Scientist: The target is a DUF4783 domain-containing protein from Bacteroidales, possibly just one domain of it: MKVFTKIFTVLSLFVSGVSGYAASDSYDVFVPIAKYLGQGDAEKLSAWFDDNLEITIMSTTNDSSKNQAKQILKAFFSKHTPRSFEISHTASRSNSKYALGFLNAGGEVFEVTIFVSDCGGTYKIQQLKIDRIR

The starting minibinder is: SLVEEIKYAIRVFKQPARLLIEDIKKTKKKIKEEEKKGGKNKKKLEKLKEKEENLKDLLEGVEETLIELYELLEEEIKEEKKNGGGDDKNQ

Computed backbone of the complex, before any changes:
Amino acid sequence: MKVFTKIFTVLSLFVSGVSGYAASDSYDVFVPIAKYLGQGDAEKLSAWFDDNLEITIMSTTNDSSKNQAKQILKAFFSKHTPRSFEISHTASRSNSKYALGFLNAGGEVFEVTIFVSDCGGTYKIQQLKIDRIR
Amino acid sequence: SLVEEIKYAIRVFKQPARLLIEDIKKTKKKIKEEEKKGGKNKKKLEKLKEKEENLKDLLEGVEETLIELYELLEEEIKEEKKNGGGDDKNQ
Repeated sequence: MKVFTKIFTVLSLFVSGVSGYAASDSYDVFVPIAKYLGQGDAEKLSAWFDDNLEITIMSTTNDSSKNQAKQILKAFFSKHTPRSFEISHTASRSNSKYALGFLNAGGEVFEVTIFVSDCGGTYKIQQLKIDRIR
Repeated sequence: SLVEEIKYAIRVFKQPARLLIEDIKKTKKKIKEEEKKGGKNKKKLEKLKEKEENLKDLLEGVEETLIELYELLEEEIKEEKKNGGGDDKNQ
């Protein structure tokens, strides 16, 4: 019993790509975001962008409008077709959430970080980073 | 083993901690650059300061998780020694 409790505690901190979703909140903004990243659907993903955001693709950072970021992401997906995306960790505080995940695209694996903030009652992506894992 | 699973979780949670630290440093740099301009773009400066605060709050949460994992690791190593798995050499 104590061994299972310790394993469950470690797993609950570690394994859920949407940790905290089922335990504390009926809605998790990372559920649709992860879906659209894995589908390579820049159109639907961009609905979660703030009007302006920071987007980094393989160490090139742009302070972009929503539409500019969408076009940058479309270009990335056309070169690296997503096959899957798995959230590894999430963190949440009162007005912000952070996710670290791994995107399998075009036979490569990319490290993805997503920072969202509450913008008038709706979480919006403030920062999206996609970097190649070496 | 449970010890190795906890060690793995610690390594994985260090990743977002490192990334958050990097993002905080970049945000602090952007704030300094805006302040050099005399803070003329007050909305941009306010948004950057809010971002820094939010990133620091997120880092604190990840650090709390890491502290819990290190405590679990210490406890599990102690339990393995008690059950003979980590028995020292009684020589």

Colleague: All the structures and binding effects here are computed, and only experiments could confirm them.

Scientist: In the binder, Phe13 rests on the target's His89, and Leu58 sits among target strand residues including Ala91, Arg93, Tyr98 and Phe115. Is F13S+L58R likely to make it stickier?

Colleague: No, likely far less sticky, with no reliable bound arrangement. Serine gives up a ring, and arginine brings positive charge near the target's Arg93. Either could be responsible.

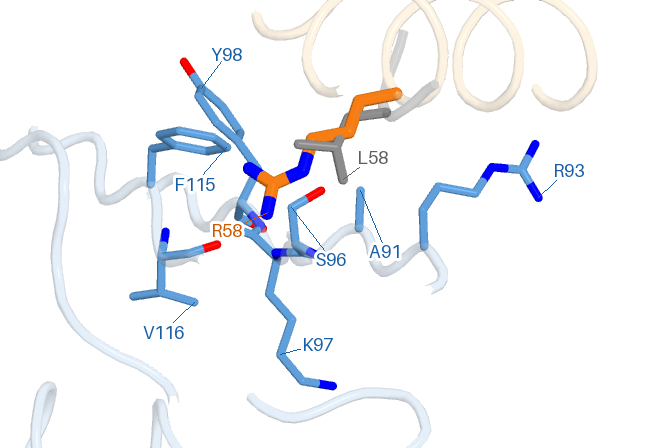
L58R overlaid on the earlier pose near Arg93, Tyr98 and Phe115, with the old side chain gray, the new one orange and target residues blue. In every panel, a dashed line is a polar contact in that particular model; a bond that most other predictions lack is treated as absent in the text.

Scientist: The binder's Tyr8 touches target Phe14, while Lys51 lies against target Phe115 and hydrogen-bonds to Gln127. I claim Y8L+K51V binds better than the parent, our best design so far. Agree?

Colleague: Disagree; it is predicted to bind far worse, and its placement is uncertain. Leucine lacks tyrosine's flat ring and valine cannot make lysine's hydrogen bond, but the effects can't be separated.

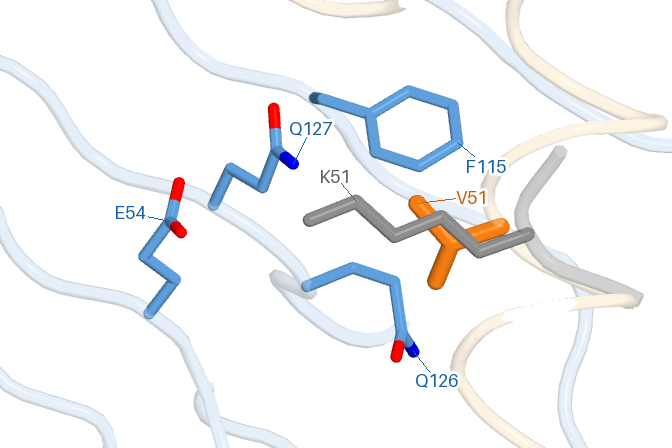
K51V beside target Glu54, Phe115 and Gln127.

Scientist: Y8A+L58F changes the tyrosine on target Phe14 and the leucine near target Tyr98. Is binding diminished?

Colleague: Yes, predicted binding is greatly diminished, with no trustworthy placement. Both mutants lacking Tyr8 fare badly, so its ring may matter, though each carries another edit.

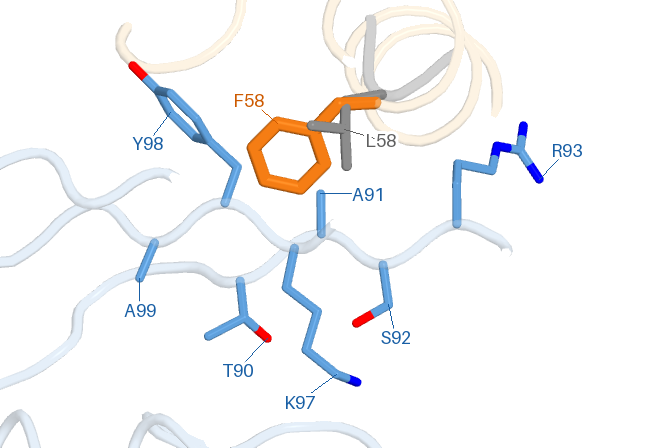
L58F overlaid on the earlier pose near target Ala91, Arg93 and Tyr98.

Scientist: On the binder's second helix, Leu55 contacts target Phe115 and Thr65 grazes target Leu13. True or false: L55F+T65K would outperform the parent.

Colleague: True, it is expected to outperform it, and becomes the new parent. Phe55 reaches the target's Tyr98 as well as Phe115, while Lys65 only brushes its Leu13 and Ser16. Fuller aromatic packing is a plausible reason, though neither edit is tested alone.

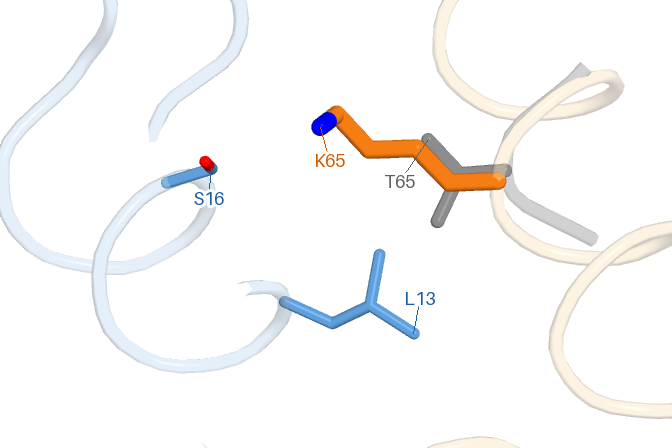
T65K beside target Leu13 and Ser16.

Scientist: The binder's Gln15 leans on target Leu100, and Asn54 on target Ser96 and Phe115. Is Q15L+N54A likely to be stickier?

Colleague: No, likely less sticky. Leu15 hardly reaches Leu100, and Ala54 keeps Phe115 but loses Ser96. Thinner contact at either position could explain it.

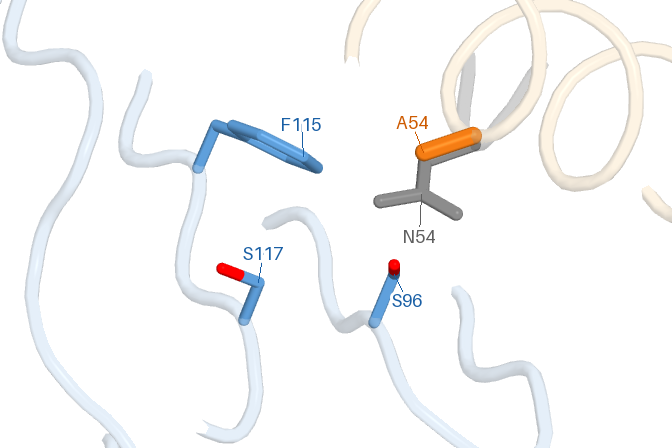
N54A near target Ser96, Phe115 and Ser117.

Scientist: In this parent, Pro16 touches target His89. Lys51 forms a salt bridge with target Glu54, besides meeting Phe115 and Gln127. Would you agree that P16F+K51M is a better binder?

Colleague: I disagree; the prediction is about equal, so the parent stays. Phe16 spreads across the target's His89, Thr90, Ala91, Tyr98 and Leu100, but Met51 loses the polar bonds and only skims Phe115. A gain and a loss may be cancelling.

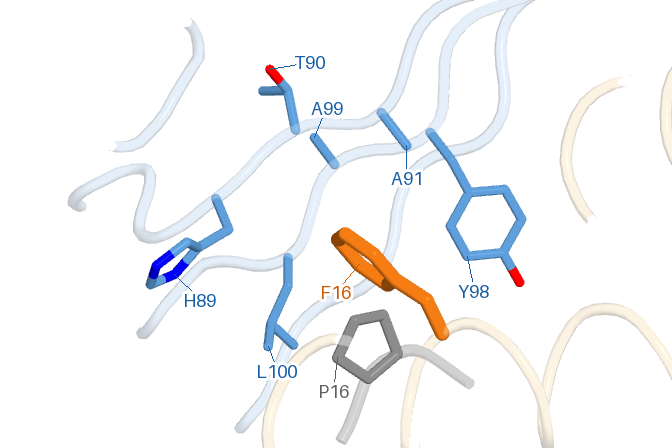
P16F among target His89, Tyr98 and Leu100.

Scientist: P16F+E68I replaces that proline on target His89 again, along with the binder's Glu68, which has no steady partner. Does binding diminish?

Colleague: No, predicted binding is enhanced, and both edits carry forward. Phe16 covers the target's His89, Thr90, Tyr98 and Leu100, and Ile68 meets Leu13 on the target's helix. Both put nonpolar surface against nonpolar partners. Keeping Lys51, adding Ile68, or both could explain the difference from the previous mutant.

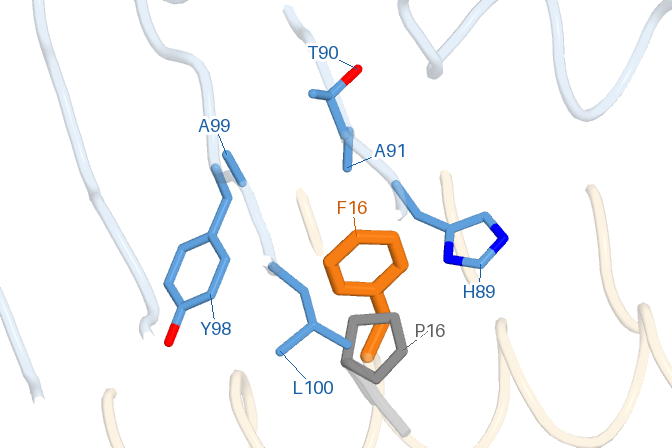
P16F beside target His89, Thr90, Tyr98 and Leu100.

Scientist: The binder's Asp23 hydrogen-bonds to target Tyr98 and Gln127 and pairs with Lys129. Asp57 lies against target Arg93, with a backbone hydrogen bond. True or false: D23S+D57Q would beat the parent.

Colleague: False, it is predicted to fall far short, without settling convincingly on the target. Both edits remove negative charge beside a positive target residue, which may be the cost.

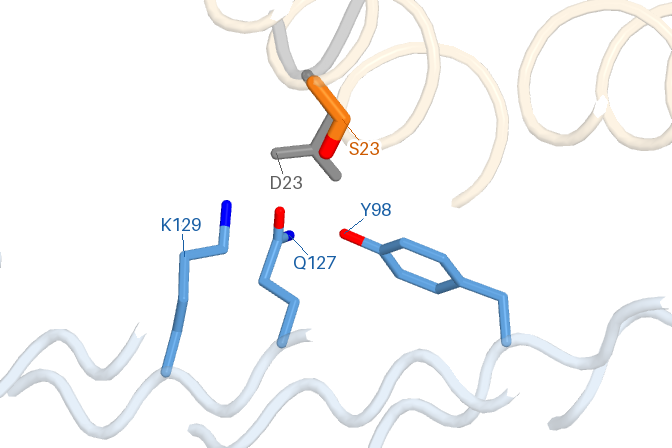
D23S overlaid on the earlier pose near target Tyr98, Gln127 and Lys129.

Scientist: The binder's Gln15 now hydrogen-bonds to target Glu111, and Leu58 still sits among target Ala91, Arg93, Tyr98 and Phe115. Is Q15L+L58F likely to add stickiness?

Colleague: Yes, likely stickier, and this becomes the parent. Leu15 trades its hydrogen bond for nonpolar contact with target Leu100 and Phe102. Phe58 keeps leucine's neighbors and adds Lys97, perhaps filling the site better. Each edit appeared earlier in a poorer mutant, so the companion edits or the different parent probably mattered there.

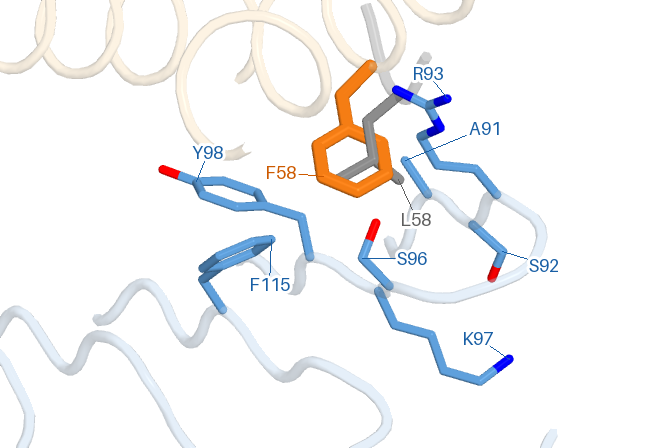
L58F among target Ala91, Arg93, Lys97, Tyr98 and Phe115.

Scientist: D23N+F58M alters the aspartate held by target Tyr98, Gln127 and Lys129, and the ring we just placed by target Phe115. My claim is that it binds better. Do you agree?

Colleague: No, it is modelled as far worse, with no dependable bound structure. Asparagine keeps aspartate's shape without the charge, and methionine has no ring. This pair can't tell us which matters.

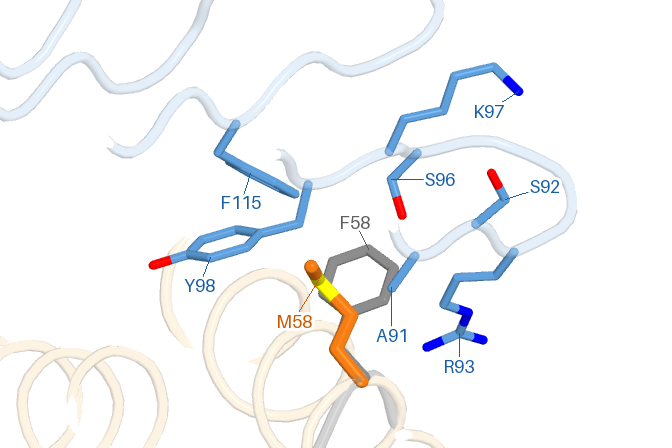
F58M overlaid on the earlier pose near target Arg93, Tyr98 and Phe115.

Scientist: Take F58M alone, then, replacing the ring that reaches from target Ala91 to Phe115. Is binding diminished?

Colleague: Yes, computed binding drops sharply. Met58 retains most neighbors but loses target Phe115, as does the binder's Asn54. Leucine and phenylalanine both reach Phe115, so a slender, flexible chain may fill this site poorly. That alone could account for the previous result, leaving D23N unresolved.

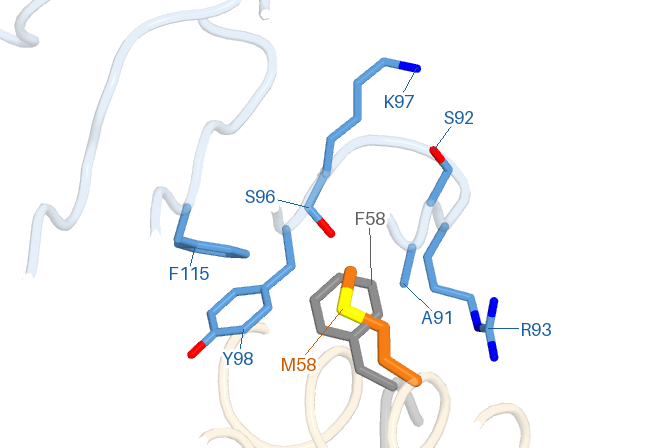
F58M among target Ala91, Ser96, Tyr98 and Phe115.

Scientist: The binder's Phe13 contacts target His89, and Phe58 contacts target Tyr98, Phe115 and their neighbors. True or false: F13W+F58T would outperform the parent.

Colleague: False, it is expected to underperform badly, and no clear binding mode emerges. Threonine is probably too small and polar for position 58, though the bulkier tryptophan could contribute.

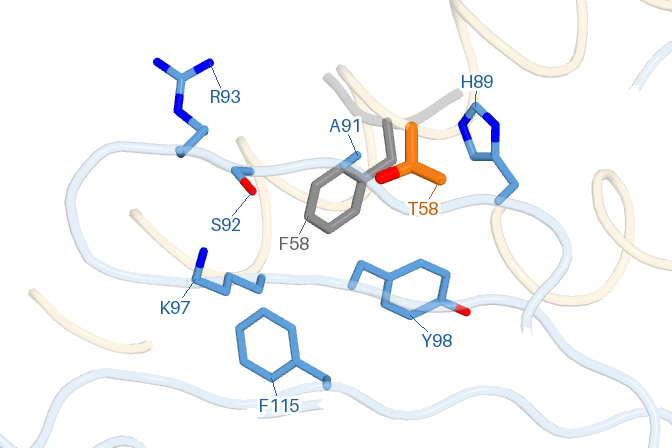
F58T near target Ala91, Arg93, Tyr98 and Phe115.

Scientist: F13W+F58Y swaps those same phenylalanines, by target His89 and Tyr98, for other aromatics. Is it likely to be stickier?

Colleague: No, likely much less sticky. Trp13 touches target Ser16 and Val18 and hydrogen-bonds to His89. Tyr58 hydrogen-bonds to target Ser96 but loses Arg93 and Lys97. The contacts don't clearly explain so large a drop, but new hydrogen bonds evidently don't guarantee a better prediction.

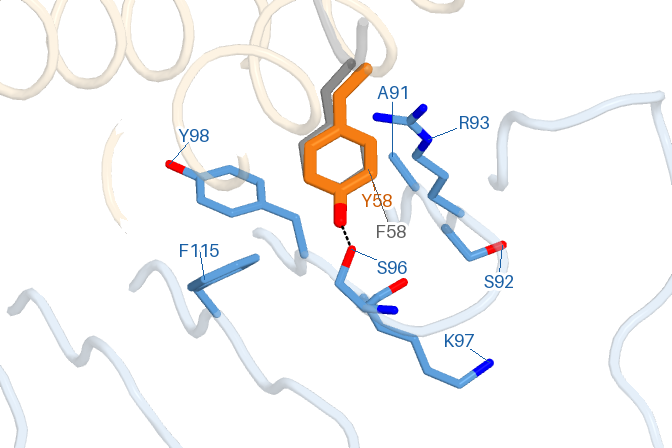
F58Y among target Arg93, Ser96, Tyr98 and Phe115.

Scientist: On the binder's first helix, Lys30 forms salt bridges with target Glu54 and Asp63. Suppose I claim K30N binds better. Agree or disagree?

Colleague: Disagree; predicted binding is about equal, and we keep the parent. Asn30 loses the bridges and only grazes Glu54. They may be worth little, as is common for charge pairs exposed to water.

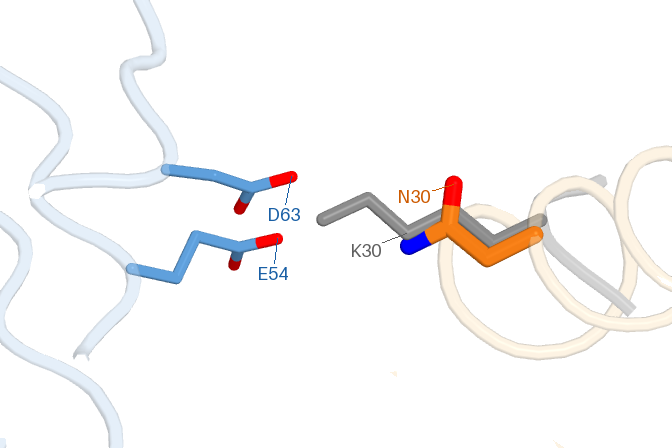
K30N near target Glu54 and Asp63.

Scientist: F13W+D23H changes the ring on target His89 and the aspartate bonded to target Tyr98, Gln127 and Lys129. Is binding diminished here?

Colleague: Yes, heavily diminished in the prediction, and the binder's position is unresolved. Histidine is larger than aspartate and lacks its negative charge. However, every mutant with Trp13 also fares badly, so the blame can't be assigned.

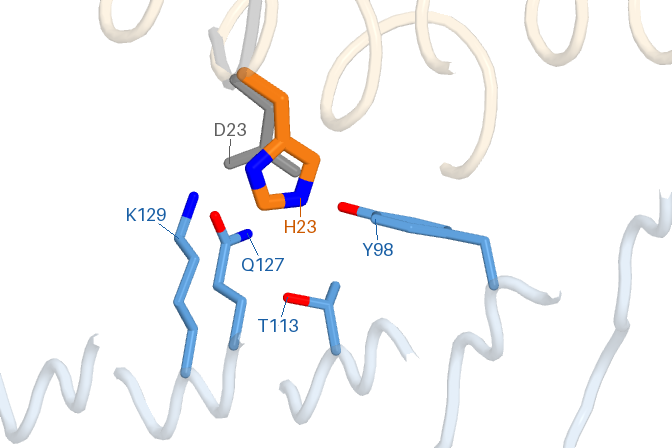
D23H overlaid on the earlier pose near target Tyr98, Gln127 and Lys129.

Scientist: Leu19, on the binder's first helix, rests against target Thr113. True or false: L19H would outperform the parent.

Colleague: True, it is predicted to do better, and the edit stays. His19 keeps Thr113 and adds hydrogen bonds to target Glu111 and Lys129. Histidine can both donate and accept hydrogen bonds, which probably suits these charged neighbors better than leucine does.

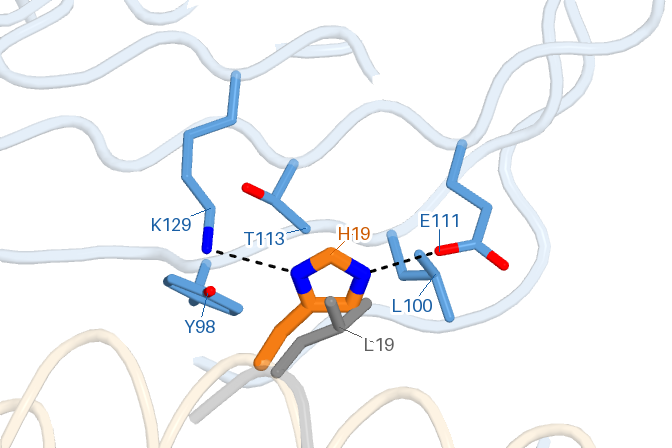
L19H beside target Glu111, Thr113 and Lys129.

Scientist: Which design comes out best overall?

Colleague: That last mutant, carrying Q15L+P16F+L19H+L55F+L58F+T65K+E68I. It has a confidently modelled interface and is predicted to bind far better than the start. Its sequence is: SLVEEIKYAIRVFKLFARHLIEDIKKTKKKIKEEEKKGGKNKKKLEKLKEKEENFKDFLEGVEEKLIILYELLEEEIKEEKKNGGGDDKNQ

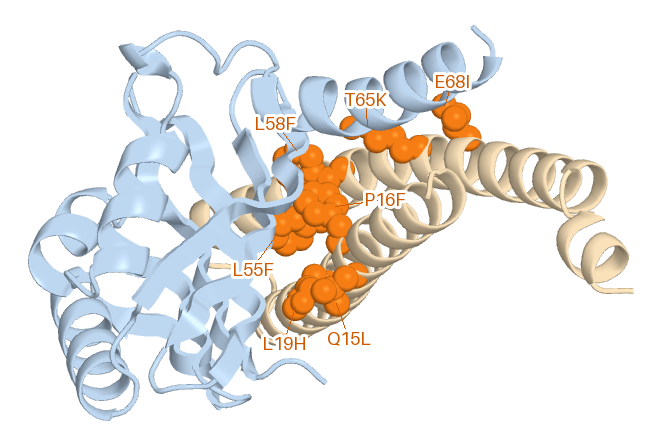
The whole final complex, with the target pale blue, the binder pale orange and side chains that differ from the start as orange spheres.

Scientist: So what does this target want from a binder?

Colleague: The predictions favor nonpolar cover over its strands: phenylalanines at binder positions 16, 55 and 58 around target Tyr98, with the latter two also reaching Phe115, and Leu15 against target Leu100 and Phe102. On the target's helix, the binder's Phe13, Lys65 and Ile68 meet Leu13. Most of these arrive in pairs, so individual credit is uncertain.

Where the target is polar, the predictions favor matching partners: His19 for its Glu111 and Lys129, Asp23 for its Tyr98, Gln127 and Lys129, Lys51 for its Gln127, and Asp57 for its Arg93. Only His19 is tested alone among these, while the binder's Lys30 appears dispensable.

The clearest thing to avoid is methionine at binder position 58, and mutants with arginine, threonine or tyrosine there also have poor predictions. Replacing the binder's Tyr8, Phe13 or Asp23 looks risky too, although that evidence comes entirely from paired edits.